Biochemist: The target is the toxin HicA from the Patescibacteria group: MGTKHKLFGSLTLFEALMKLGFSTDEHQKGSHVKLYPPKSHKIPKGVMPFQIVQIGKKQFDRHECSRYISELVQKGFDRKKIKEAIEQCK

The starting nanobody, numbered sequentially like the target, is: EVQLVESGGGLVQPGRSLTLSCAASGSSSRFDVDGWYRQAPGKQRELVAAILDDNTKYADSVKGRFTISRDNAKNSIYLQMNSLRPEDTALYYCARYESFRMGAIYWGQGTQVTVSS

Structural biologist: All the structures are predicted, and each verdict on binding is computed from them rather than measured.

Biochemist: What happens on changing the binder's arginine 30 to asparagine?

Structural biologist: Arg30, in CDR1, only grazes target Gly30 and Ile55. Predicted affinity falls, so the starting design remains the baseline. The mutant has no reliable pose, and such faint contacts don't explain the loss.

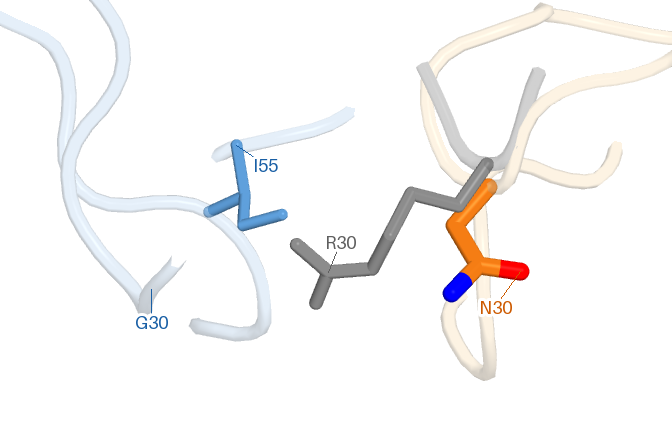
Arginine 30 to asparagine, overlaid on the earlier pose near target Gly30 and Ile55, with the old side chain gray, the new one orange and target residues blue. Throughout, dashed lines are the polar contacts of just the one model drawn; the text counts only contacts that most of the models share.

Biochemist: And phenylalanine 100 to arginine, in CDR3?

Structural biologist: Phe100 rests against target Asp25 and Glu26. Predicted affinity rises, and this mutant becomes the baseline. Arg100 packs against Glu26 and forms a salt bridge with it, while binder Met102 gains contact with target Gly21. A positive side chain probably suits this acidic loop better than an aromatic ring.

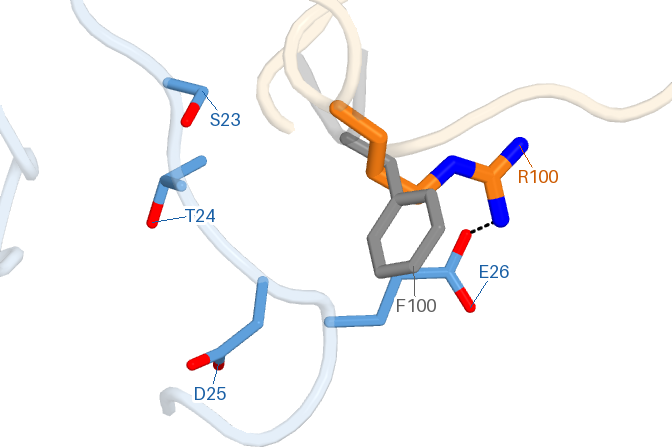
Phenylalanine 100 to arginine, beside target Asp25 and Glu26.

Biochemist: What about the binder's valine 33 to asparagine?

Structural biologist: This CDR1 valine sits against Phe14, Glu15 and Met18 on a target helix. The change is predicted to be very harmful, so valine stays. No dependable pose emerges, but a polar amide would plausibly be costly to bury against phenylalanine and methionine.

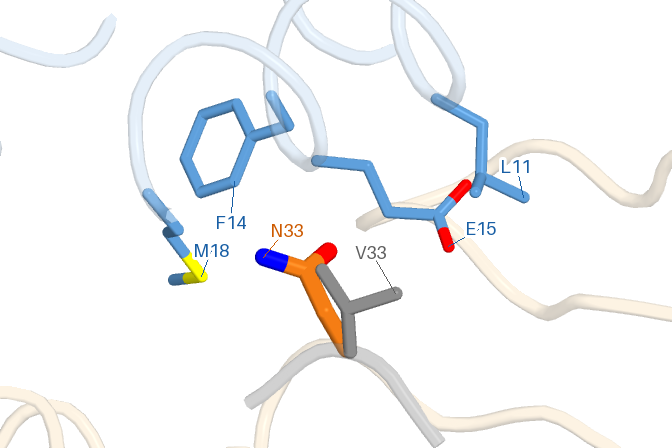
Valine 33 to asparagine, overlaid on the earlier pose by target Phe14, Glu15 and Met18.

Biochemist: How does the binder's lysine 57 to arginine fare?

Structural biologist: From CDR2, the lysine touches target Leu11, forms a salt bridge with Glu15, and hydrogen bonds to Thr12 and the Cys89 backbone. Predicted affinity is lower with arginine, and the baseline stands. The new pose is uncertain. Since the charge is preserved, the broader guanidinium group may simply fit those partners less well.

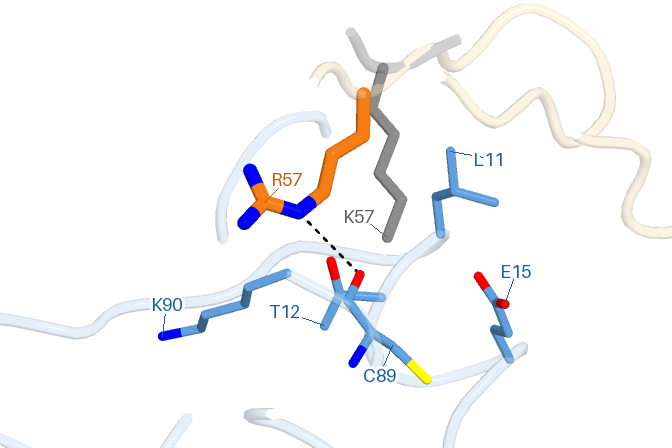
Lysine 57 to arginine, among target Leu11, Thr12, Glu15 and Cys89.

Biochemist: Back in CDR1, what does phenylalanine 31 to asparagine do?

Structural biologist: The ring contacts the target's Phe14, Thr24, Gln28, Val33 and Ile55. Predicted affinity falls sharply, and the change is dropped. The mutant cannot be placed with confidence. Much of that patch is hydrophobic, so a small polar residue probably covers it poorly.

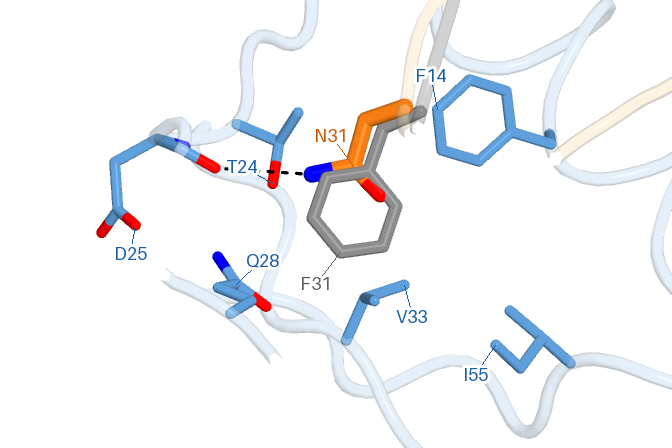
Phenylalanine 31 to asparagine, with target Phe14, Gln28, Val33 and Ile55.

Biochemist: And alanine 50 to glutamate, in CDR2?

Structural biologist: Ala50 lies against target Leu11. Predicted affinity is far lower, so alanine is kept. There is no trustworthy pose to inspect, but glutamate likely forces both bulk and charge into a snug nonpolar contact.

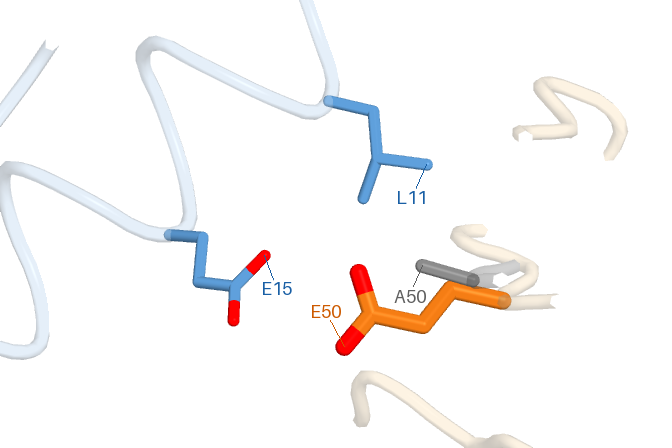
Alanine 50 to glutamate, near target Leu11 and Glu15.

Biochemist: What comes of tyrosine 97 to histidine?

Structural biologist: Tyr97, in CDR3, leans on Glu15, Met18 and Lys19 of the target. Predicted affinity rises markedly, making this the baseline. His97 keeps only the Met18 contact. Elsewhere, binder Arg30 hydrogen bonds to the backbone of target Gly30, and binder Ser99 meets target Phe14. However, binder Met102 leaves target Gly21 and Pro38, and binder Arg101 approaches the like charge of target Lys39. A smaller ring may let the loops settle differently, though these mixed shifts don't fully explain so large a gain.

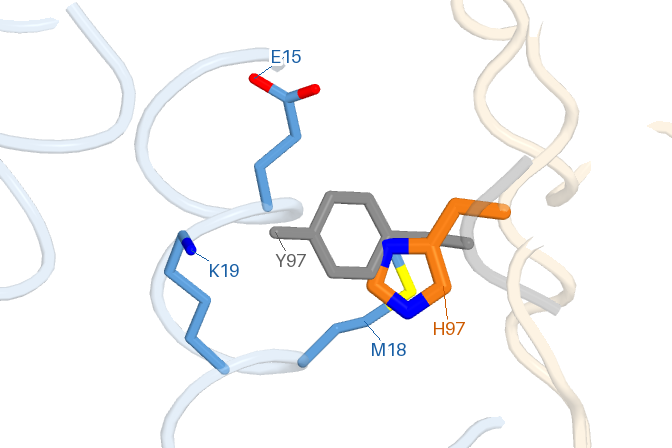
Tyrosine 97 to histidine, facing target Glu15, Met18 and Lys19.

Biochemist: How about asparagine 55 to aspartate?

Structural biologist: Asn55, in CDR2, hydrogen bonds to the backbone of target Lys57. The change is predicted to be harmless but no real help, so it isn't carried forward. Asp55 instead touches target Gly56 and forms a salt bridge with target Lys58, while several contacts shift around the helix. One polar interaction may roughly pay for the other.

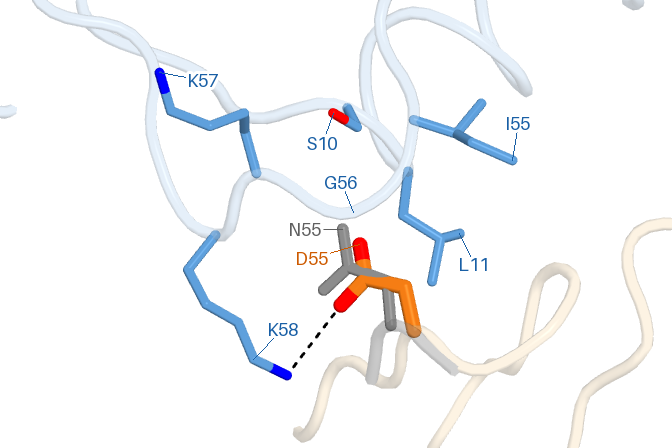
Asparagine 55 to aspartate, alongside target Gly56, Lys57 and Lys58.

Biochemist: What if the binder goes from lysine 57 to glycine?

Structural biologist: That lysine still engages target Leu11, Thr12, Glu15 and Cys89. Predicted affinity falls steeply, and lysine remains. The pose is unresolved, but glycine has no side chain to reach those partners. Together with the arginine mutant, this suggests that lysine's reach and shape both matter.

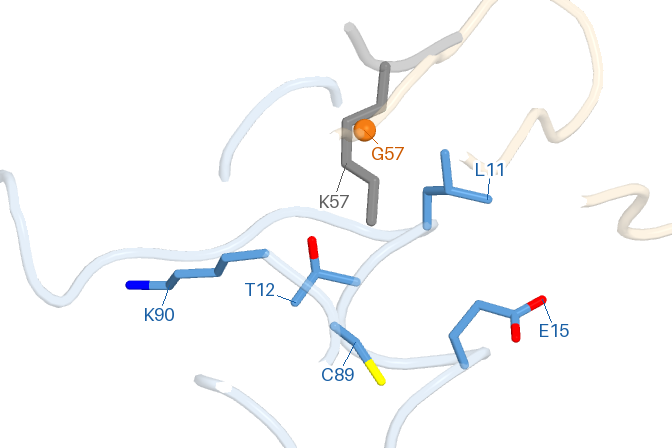
Lysine 57 to glycine, with target Leu11, Thr12, Glu15 and Cys89.

Biochemist: And the binder's valine 33 to isoleucine?

Structural biologist: Valine contacts target Phe14, Glu15 and Met18, as before. The change is predicted to be harmful and is set aside. Isoleucine touches the same residues, and binder Ser99 even gains target Met18, so the contacts offer no clear cause. Perhaps the space is too tight for an extra carbon.

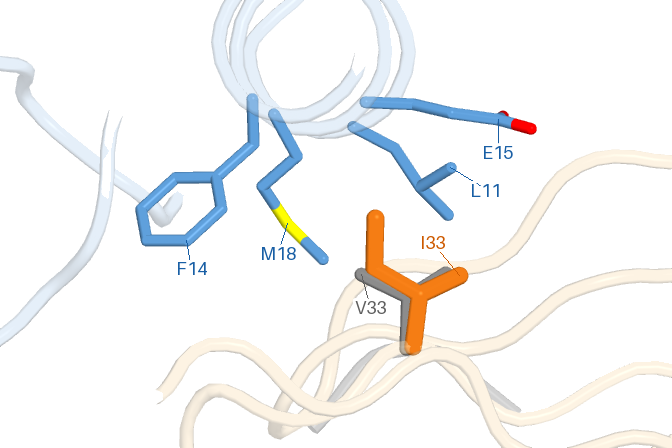
Valine 33 to isoleucine, against target Phe14, Glu15 and Met18.

Biochemist: What does arginine 30 to proline do to the binder?

Structural biologist: In this baseline, Arg30 hydrogen bonds to the backbone of target Gly30. Predicted affinity is much lower, so arginine stays. Pro30 makes no lasting contact with the target, although binder His97 gains a hydrogen bond to target Glu15. Losing the bond to Gly30 probably matters, and proline may also constrain CDR1.

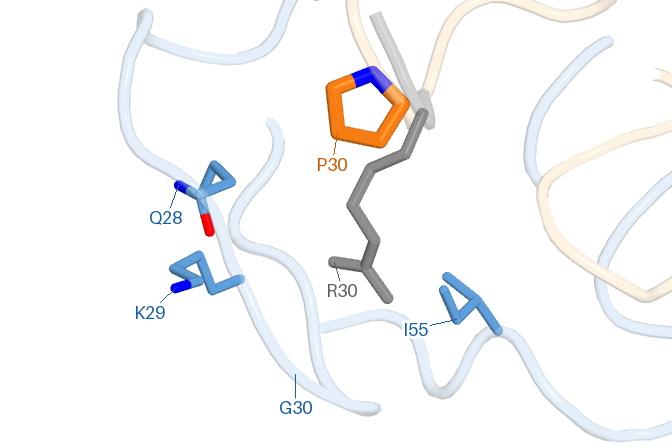
Arginine 30 to proline, near target Gln28, Lys29 and Gly30.

Biochemist: In CDR3, what about arginine 101 to lysine?

Structural biologist: Arg101 lies against target Lys39, despite their shared positive charge. Predicted affinity falls, leaving the baseline as it is. Lys101 finds no steady partner. Binder Ser99 loses target Phe14, while binder His97 picks up target Lys19. Arginine may help by supporting the shape of CDR3.

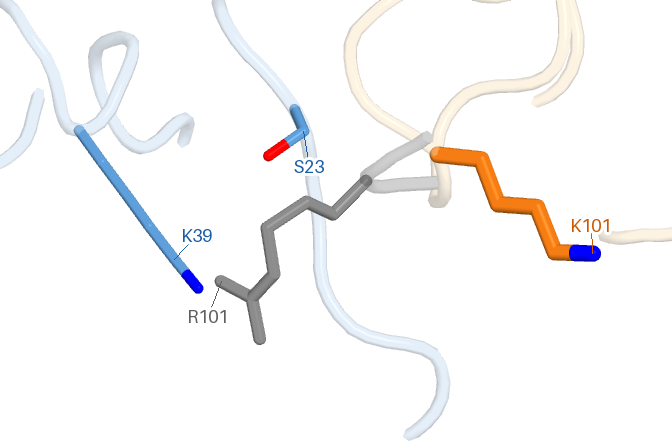
Arginine 101 to lysine, with target Ser23 and Lys39.

Biochemist: And arginine 101 to tyrosine?

Structural biologist: Starting from that same contact with target Lys39, predicted affinity is again lower, and arginine is retained. Tyr101 just brushes target Ser23. Binder His97 gains target Glu15, but binder Ser99 once more loses target Phe14. Removing the like charge is apparently not enough, and an indirect effect on the loop would fit both mutants.

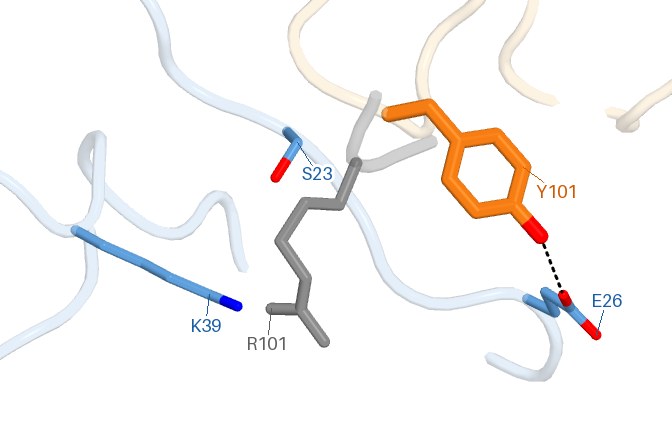
Arginine 101 to tyrosine, with target Ser23, Glu26 and Lys39.

Biochemist: How does the binder's arginine 30 to serine compare with the baseline?

Structural biologist: It replaces the residue bonded to the backbone of target Gly30. This is predicted to be strongly harmful and isn't kept. No convincing pose results. Since asparagine, proline and serine all do worse, arginine's long reach and hydrogen bond donors probably count for more than any problem peculiar to proline.

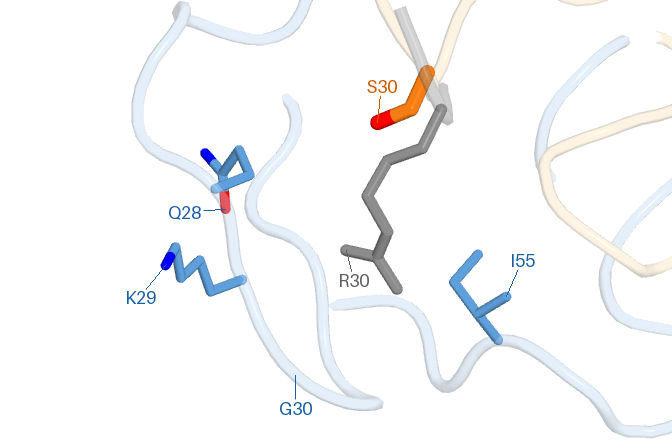
Arginine 30 to serine, beside target Gln28, Lys29 and Gly30.

Biochemist: What follows from asparagine 55 to alanine in CDR2?

Structural biologist: Asn55 has its hydrogen bond to the backbone of target Lys57. Predicted affinity falls, so asparagine stays. Ala55 merely touches target Gly56, and the binder's neighbouring Thr56 loses its hydrogen bonds to target Lys58. Unlike aspartate, alanine offers no replacement polar interaction, which may explain the difference.

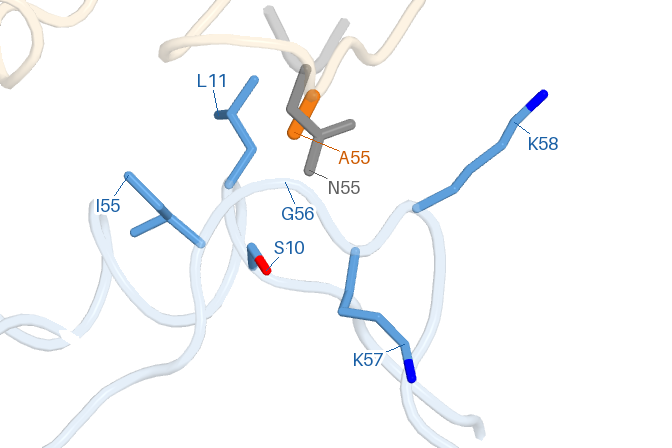
Asparagine 55 to alanine, by target Gly56, Lys57 and Lys58.

Biochemist: And phenylalanine 31 to leucine, in CDR1?

Structural biologist: Here Phe31 contacts the target's Glu26, Gln28, Val33 and Ile55. The change is predicted to be helpful and enters the baseline. Leu31 retains target Val33. Binder Arg30 gains a hydrogen bond to the backbone of target Gln28 and contact with Lys29, binder Leu52 reaches target Ile55, and binder Arg101 parts from target Lys39. Leucine probably preserves the hydrophobic character that asparagine lacks while letting its neighbours move closer.

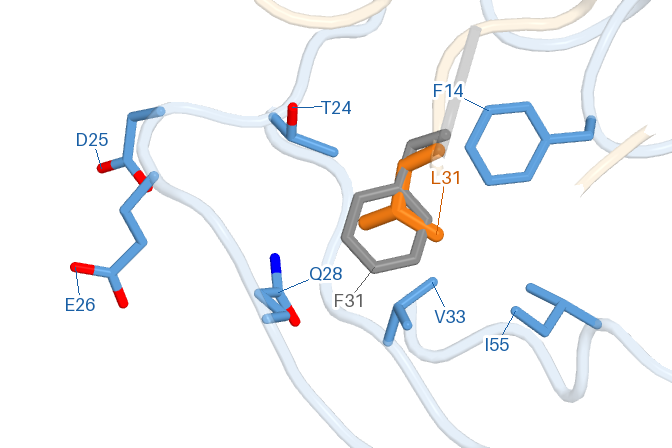
Phenylalanine 31 to leucine, among target Glu26, Gln28, Val33 and Ile55.

Biochemist: What about the binder's valine 33 to arginine?

Structural biologist: Valine still nestles against target Phe14, Glu15 and Met18. Predicted affinity is far lower, and the baseline holds. Arg33 keeps Phe14 and Met18 but makes no salt bridge with Glu15. Despite some new contacts elsewhere, binder Ala50 loses target Leu11, and binder Leu52 and Asn55 lose target Ile55. The long side chain may wedge CDR2 away, consistent with a site that suits something small and nonpolar.

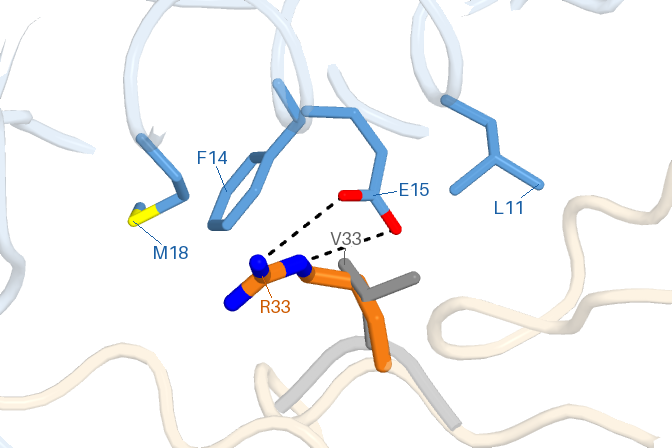
Valine 33 to arginine, facing target Leu11, Phe14, Glu15 and Met18.

Biochemist: How does leucine 52 to aspartate turn out?

Structural biologist: Leu52, in CDR2, covers target Leu11, Phe14 and Ile55. Predicted affinity falls a long way, so leucine is kept. The mutant's placement is uncertain, but burying a carboxylate among those hydrophobic residues is likely to be costly.

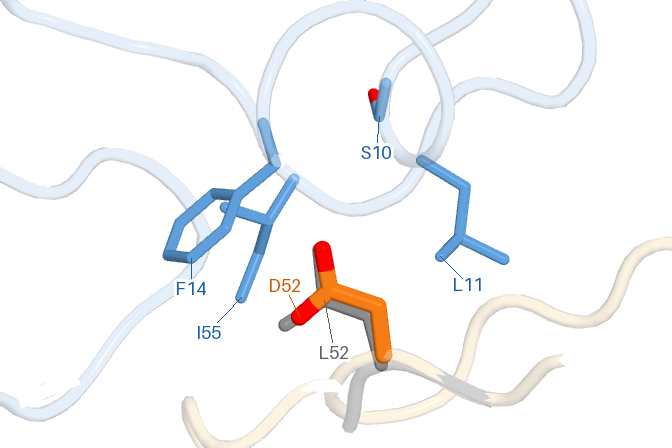
Leucine 52 to aspartate, overlaid on the earlier pose near target Leu11, Phe14 and Ile55.

Biochemist: And histidine 97 to lysine, in CDR3?

Structural biologist: In the current baseline, His97 touches target Glu15 and Met18 and hydrogen bonds to Glu15. Predicted affinity is higher, and the change is kept. Lys97 forms a salt bridge with Glu15 while staying against Met18. Binder Lys57 regains its own bridge to Glu15, and binder Leu31 and Arg100 pick up target Thr24 and Asp25, respectively. Lysine seems to combine a chain slimmer than tyrosine's ring with a charged tip that suits the glutamate.

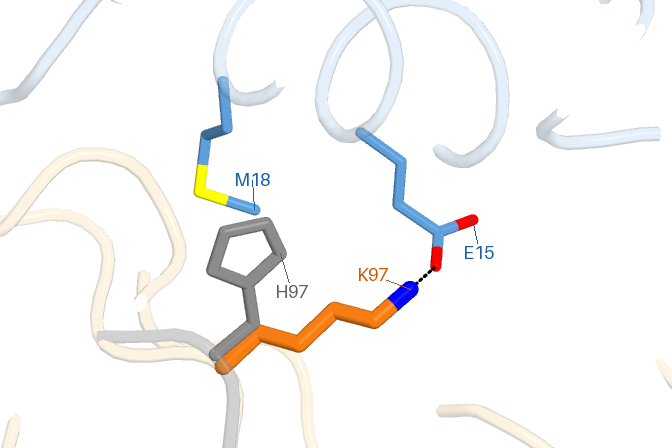
Histidine 97 to lysine, next to target Glu15 and Met18.

Biochemist: Which design ranks highest overall?

Structural biologist: That last mutant, whose predicted affinity is far higher than the starting design's and whose interface is confidently modelled. It carries phenylalanine 31 to leucine, tyrosine 97 to lysine by way of histidine, and phenylalanine 100 to arginine. Its sequence is: EVQLVESGGGLVQPGRSLTLSCAASGSSSRLDVDGWYRQAPGKQRELVAAILDDNTKYADSVKGRFTISRDNAKNSIYLQMNSLRPEDTALYYCARKESRRMGAIYWGQGTQVTVSS

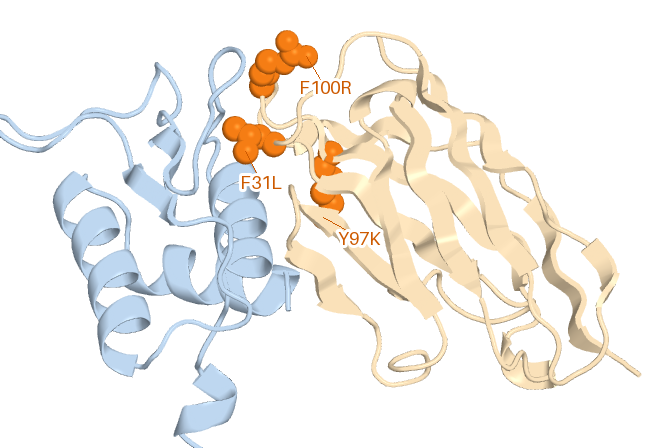
The whole final complex, with the target pale blue, the binder pale orange and side chains that differ from the start as orange spheres.

Biochemist: So what does this target want from a binder?

Structural biologist: The predictions favor compact hydrophobic side chains over the target's Leu11, Phe14, Met18, Val33 and Ile55. On the binder, that means leucine at 31 and 52, valine at 33 and alanine at 50. Around that core they favor positive charges facing acids: lysines at 57 and 97 for target Glu15, and arginine at 100 for target Glu26.

Hydrogen bonds to the target's loops complete the modelled interface, through binder Arg30, Asn55, Thr56 and Ser99, though no mutant tests the last two. Aspartate is tolerated at 55, and arginine is preferred at 101 for reasons the contacts leave unclear.

The predictions argue against polar or charged residues in the binder's hydrophobic patch, extra bulk at 33, short side chains at 30, alanine at 55, and swapping lysine 57 even for arginine.